User: The target is an HTH cro/C1-type domain-containing protein from Proteus: MKNKKKKIDIKIGHFIRQRRLVLGLNGKDLAEKLNLSQQQISRYERGECSFSFYTLILFLKALDEDINNYIKCFDFESYLNN
The starting binder is a nanobody: QVQLQESGGGLVQPGGSLRLSCAASGDVSSIIFRGWYRQSPGKQRELVATISDEDIILHVYSVKGRFTISRENAKNAWYLQMNSLKPEDTGVYYCHAILRSRKNSWGQGTQVTVSS
Where do they meet?

Advisor: The contacts and outcomes I describe all come from computed structures, not measurements. Numbering is sequential along each chain, with no antibody scheme.

The site centers on the target's helix spanning Ile10 to Val22. The binder's CDR2 covers the Ile10 end, its CDR1 lays Phe33 across the middle, and its CDR3 reaches the far end and the following loop. In the binder's framework, Tyr37 hydrogen-bonds to the helix, while Val60 and Tyr61 meet the target's loop around Lys72.

User: Does binding survive changing the binder's isoleucine 57 to phenylalanine and asparagine 104 to glycine?

Advisor: Yes, it is predicted to stay intact. Binder position 57 bonds to the target's Lys11 through its backbone, which phenylalanine also does. In CDR3, Gly104 gives up a hydrogen bond to the backbone of the target's Val22. The pair brings no net gain, so the starting sequence remains the working design.

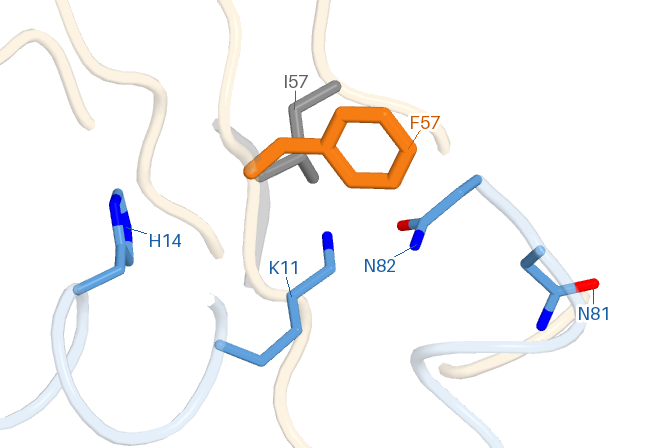
Isoleucine 57 to phenylalanine is shown near the target's Lys11 and His14, with the old side chain gray, the new one orange and target residues blue. Only one of the repeated predictions is pictured each time, with dashes for its possible hydrogen bonds; the text counts only contacts that most of the models share.

User: Should the histidine 59 to lysine candidate bind worse than the working design?

Advisor: No, it is expected to bind about the same, and is not kept. Either side chain at this CDR2 position only grazes the target's Lys72 and Cys73, which may be why the added charge matters little.

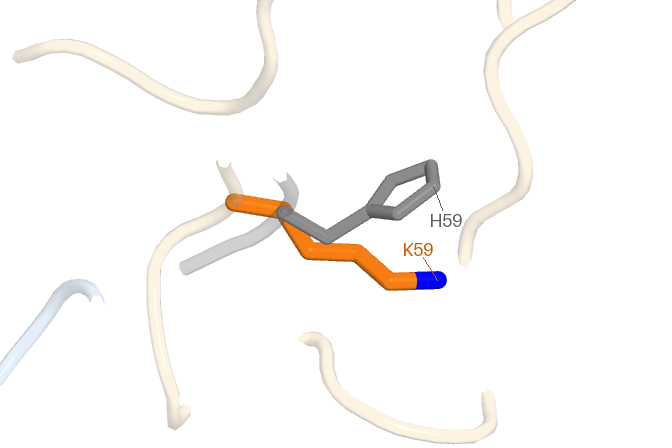
Histidine 59 to lysine is shown with no target residue close enough to draw.

User: Say whether phenylalanine 33 to tyrosine, with histidine 59 to asparagine, raises binding.

Advisor: It doesn't; predicted binding is flat. The binder's Tyr33 keeps the ring against the target's Arg17, Gln18 and Leu21, and hydrogen-bonds to His14 where phenylalanine packs. Its Asn59 stays peripheral. An aromatic ring seems to serve either way, and neither substitution is kept.

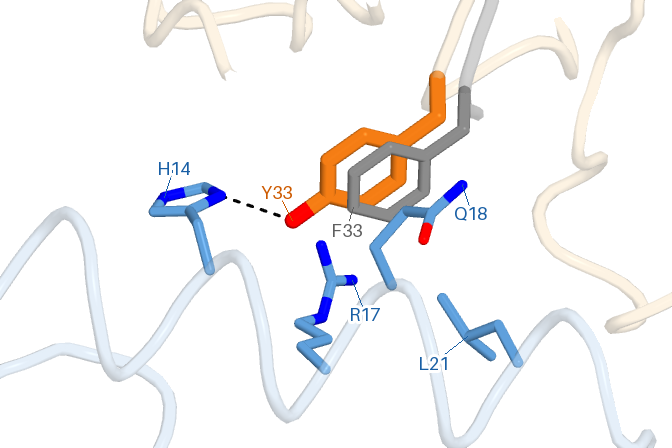
Phenylalanine 33 to tyrosine is shown with the target's His14, Arg17, Gln18 and Leu21.

User: What's the likely effect of isoleucine 57 to threonine?

Advisor: A gain in binding is predicted, and Thr57 enters the working design. The backbone hydrogen bond to the target's Lys11 is there before and after, so the contacts don't explain the gain. A small polar side chain may suit the neighborhood of a lysine better than hydrophobic isoleucine or phenylalanine.

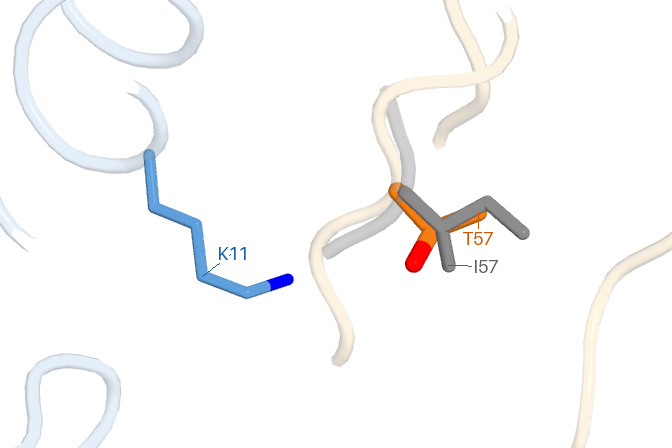
Isoleucine 57 to threonine is shown beside the target's Lys11.

User: Is the isoleucine 56 to tyrosine candidate predicted to be the better binder?

Advisor: No, it is predicted to be worse, so Ile56 stays in CDR2. Both residues rest against the target's Ile10 and His14. With the partners unchanged, the long aromatic side chain may simply fit this end of the helix less well.

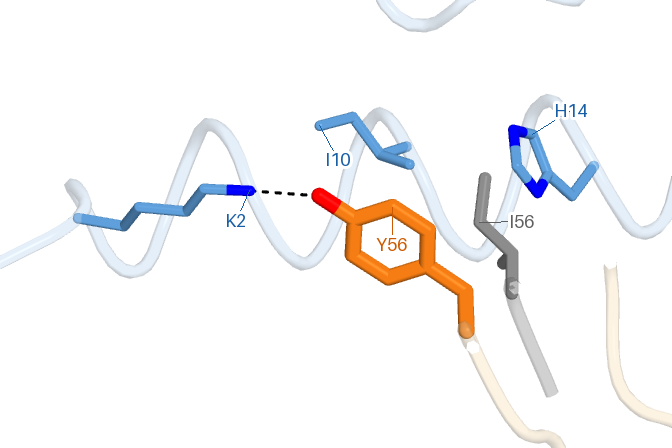
Isoleucine 56 to tyrosine is shown with the target's Lys2, Ile10 and His14.

User: Does binding hold up after serine 52 to histidine?

Advisor: No, it is predicted to weaken, and Ser52 is retained. This CDR2 serine only brushes the target's His14, whereas histidine presses against it. Elsewhere, the binder's Arg102 stops packing against the target's Gly24. Closer contact need not help, and the ring may crowd this spot.

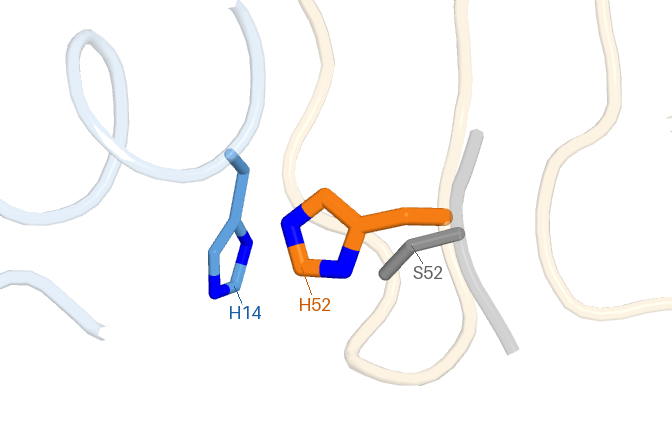
Serine 52 to histidine is shown beside the target's His14.

User: Should asparagine 104 to glycine, on its own, bind worse than the working design?

Advisor: Yes, it is expected to bind worse, so Asn104 stays. In the working design this residue only skims the target's Leu21 and Val22, and glycine makes no lasting contact. The binder's Tyr37 also loses its hydrogen bond to the target's Arg19. Glycine may loosen CDR3, though the neutral result alongside Phe57 suggests that the cost depends on context.

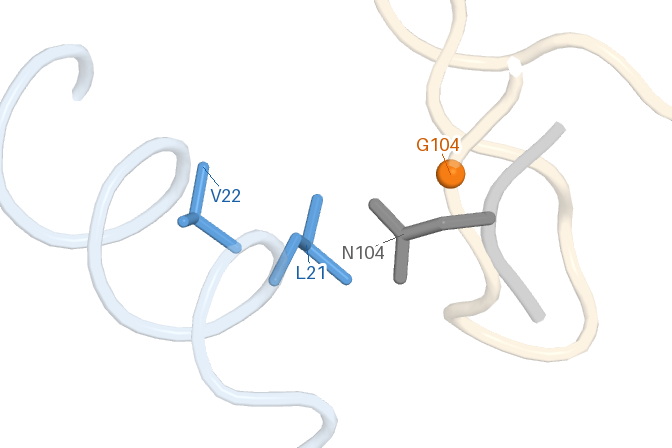
Asparagine 104 to glycine is shown near the target's Leu21 and Val22.

User: Say whether histidine 96 to lysine raises binding.

Advisor: It doesn't; it lowers predicted binding and is set aside. His96, in CDR3, lightly touches the target's Gln18 and Val22, while lysine finds no stable partner. The binder's Phe33 trades the target's His14 and Arg17 for Val22, and the bond from its Tyr37 to the target's Arg19 disappears. A positive charge near this arginine-bearing helix may unsettle the neighboring contacts.

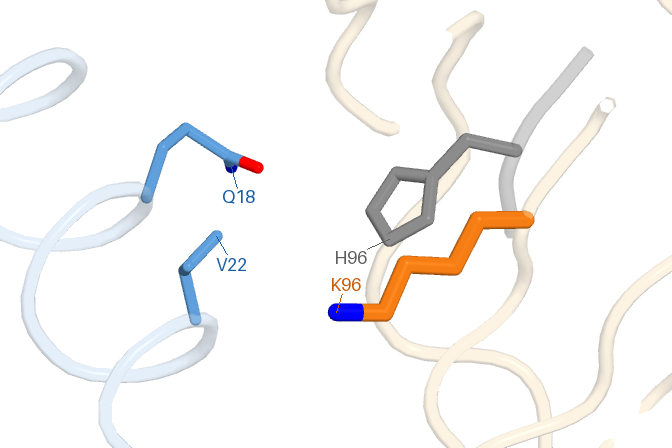
Histidine 96 to lysine is shown near the target's Gln18 and Val22.

User: What's the likely effect of serine 52 to alanine?

Advisor: A loss in binding is predicted, so Ser52 remains. Alanine makes the same faint contact with the target's His14, leaving no clear explanation there. Since histidine also does worse, the position may need both small size and a hydroxyl.

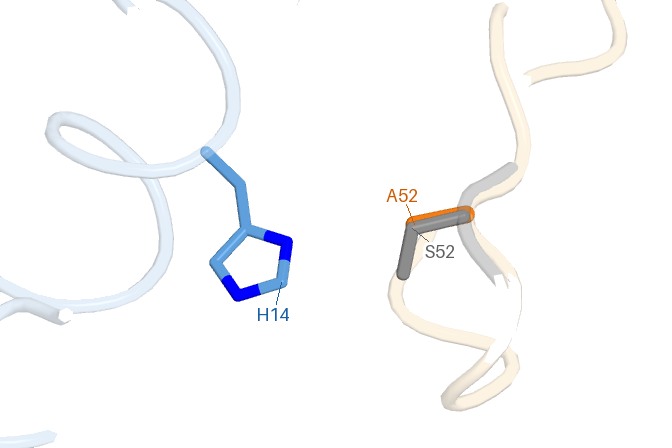
Serine 52 to alanine is shown beside the target's His14.

User: Is the isoleucine 98 to tryptophan candidate predicted to bind better?

Advisor: No, it is predicted to be far worse, and is dropped. Ile98, in CDR3, sits against the target's Gln18, Leu21 and Val22. With tryptophan, the binder cannot be placed reliably, so there are no new contacts to read. The bulky ring plausibly has no room on this largely hydrophobic patch.

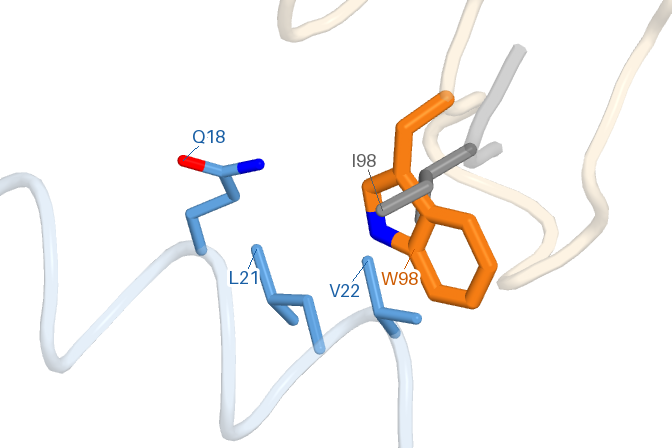
Isoleucine 98 to tryptophan is shown with the target's Gln18, Leu21 and Val22.

User: Does binding survive isoleucine 56 to leucine intact?

Advisor: No, it is predicted to weaken, and Ile56 stays. Leucine meets the same target residues, Ile10 and His14, and is just as large, which points to shape. Isoleucine branches at the beta carbon, next to the backbone, whereas neither leucine nor tyrosine does.

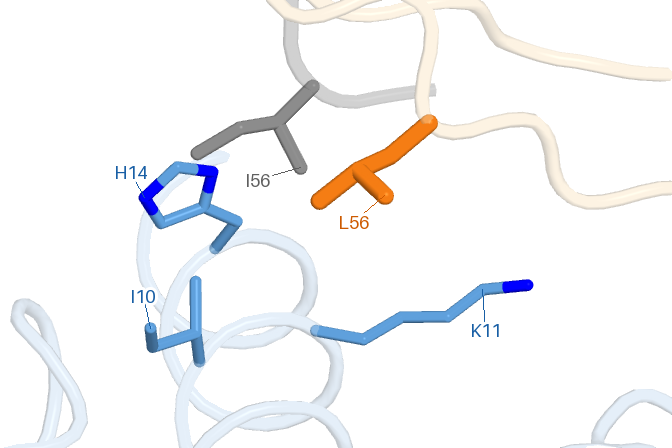
Isoleucine 56 to leucine is shown with the target's Ile10, Lys11 and His14.

User: Should the isoleucine 32 to alanine candidate bind worse than the working design?

Advisor: No, it is expected to bind better, and Ala32 is carried forward. Both versions of this CDR1 residue hardly reach the target's Arg17 and Leu21. The new contacts arise in CDR2: Ser52 hydrogen-bonds to the target's His14, Glu54 leans on that histidine, and Ile56 meets the target's Lys11. Removing little-used bulk may let the adjacent loop settle closer.

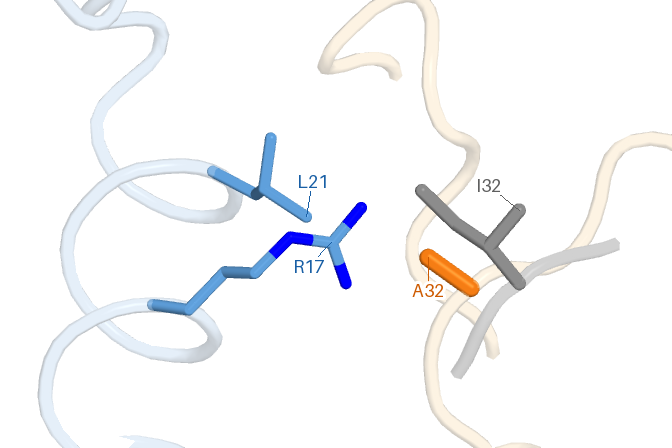
Isoleucine 32 to alanine is shown near the target's Arg17 and Leu21.

User: Say whether glutamate 54 to asparagine, with histidine 96 to tryptophan, raises binding.

Advisor: It doesn't; predicted binding falls sharply, and neither is kept. The binder's shorter, neutral Asn54 largely lets go of the target's His14. Its Trp96 packs against the target's Gln18, which histidine only grazes, while its Asn104 loses both packing and a hydrogen bond with the target's Val22. Either substitution, or both, could be responsible.

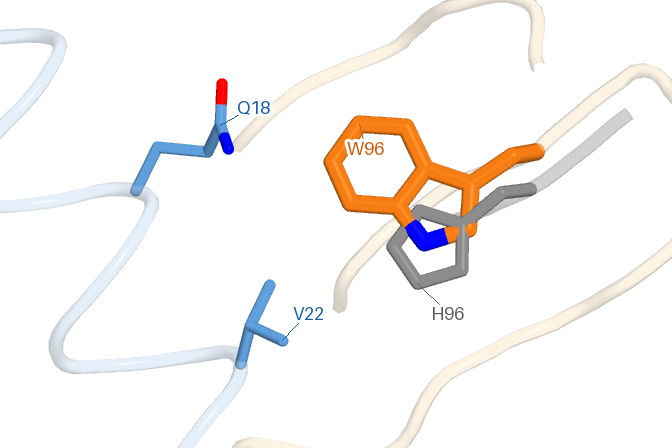
Histidine 96 to tryptophan is shown with the target's Gln18 and Val22.

User: What's the likely effect of phenylalanine 33 to aspartate, with glutamate 54 to tyrosine?

Advisor: A large loss in binding is predicted, so the working design stands. The binder's Phe33 spans the target's His14, Arg17, Gln18 and Leu21, and its Glu54 touches the same histidine. The candidate yields no trustworthy bound arrangement. A small charged aspartate probably cannot replace the ring's broad surface, but Tyr54 may share the blame.

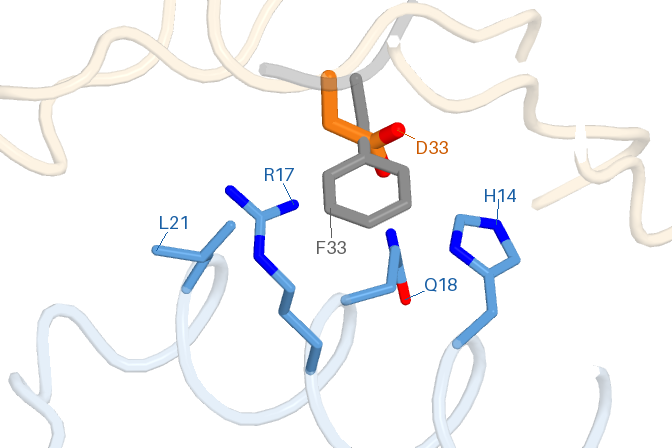
Phenylalanine 33 to aspartate is shown with the target's His14, Arg17, Gln18 and Leu21.

User: Is the candidate with isoleucine 56 to valine and leucine 58 to phenylalanine predicted to be the better binder?

Advisor: Yes, it is predicted to be better, and both join the working design. The binder's Val56 retains beta branching and contact with the target's Ile10, Lys11 and His14. Its Phe58 keeps leucine's target partners, Phe15, Cys73 and Phe74, and adds Tyr70. Elsewhere, the binder's Thr50 meets the target's Gln18, and its Lys64 swaps a salt bridge with the target's Asp75 for a hydrogen bond to the Cys73 backbone. A ring plausibly suits this aromatic cluster, though neither substitution is tested alone.

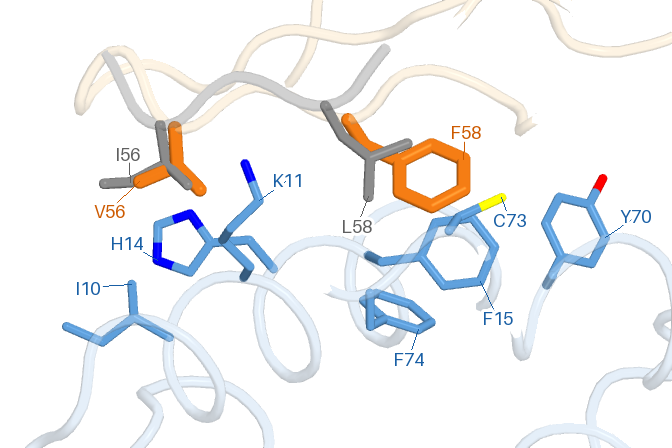
Leucine 58 to phenylalanine and isoleucine 56 to valine are shown with the target's Ile10, His14, Phe15, Tyr70 and Phe74.

User: Does binding survive histidine 59 to tyrosine together with isoleucine 98 to valine?

Advisor: Yes, and it is predicted to improve, so both are kept. The binder's Tyr59, like histidine, only brushes the target's Cys73, and its smaller Val98 still covers the target's Leu21 and Val22. The binder's Thr57 gains a side-chain hydrogen bond to the target's Lys11. That suggests a subtle reseating, which cannot be assigned to either substitution.

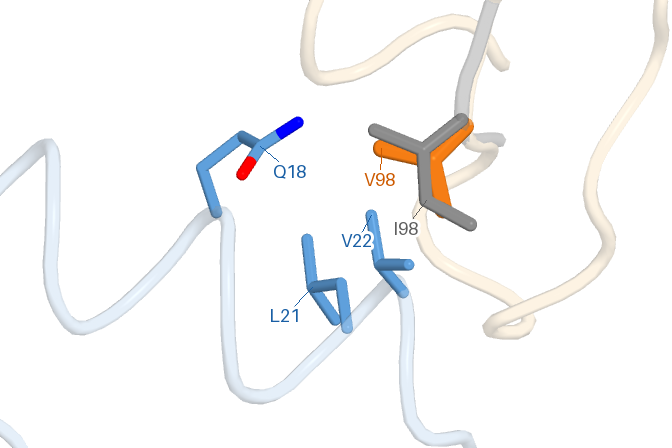
Isoleucine 98 to valine is shown with the target's Gln18, Leu21 and Val22.

User: Which design is best overall?

Advisor: The working design as it now stands: QVQLQESGGGLVQPGGSLRLSCAASGDVSSIAFRGWYRQSPGKQRELVATISDEDVTFYVYSVKGRFTISRENAKNAWYLQMNSLKPEDTGVYYCHAVLRSRKNSWGQGTQVTVSS
It carries Ala32, Val56, Thr57, Phe58, Tyr59 and Val98. It is predicted to bind far better than the starting nanobody, with a confidently modelled interface.

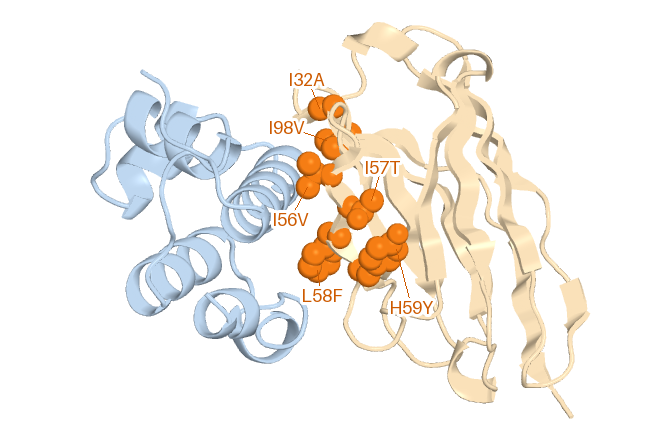
The whole final complex is shown with the target pale blue, the binder pale orange and side chains that differ from the start as orange spheres.

User: What does this target want from a binder?

Advisor: The predictions favor well-fitted hydrophobic side chains along the helix. On the binder, that means an aromatic ring at 33 across the middle, and compact beta-branched residues at 56 and 98 near the target's Ile10 and Val22, respectively. Phenylalanine at binder position 58, together with Val56, appears to suit the target's Phe15, Tyr70 and Phe74.

Around these, they favor a small residue at binder position 32, serine at 52 beside the target's His14, and threonine at 57 beside its Lys11. The binder's Tyr37, Glu54, Arg102 and Asn104 supply further hydrogen bonds in the best model.

They argue against tryptophan at binder position 98, leucine or tyrosine at 56, alanine or histidine at 52, lysine at 96 and, on its own, glycine at 104. Both pairs that replace Glu54, one with Asp33 and the other with Trp96, are also best avoided, although their individual costs are unknown.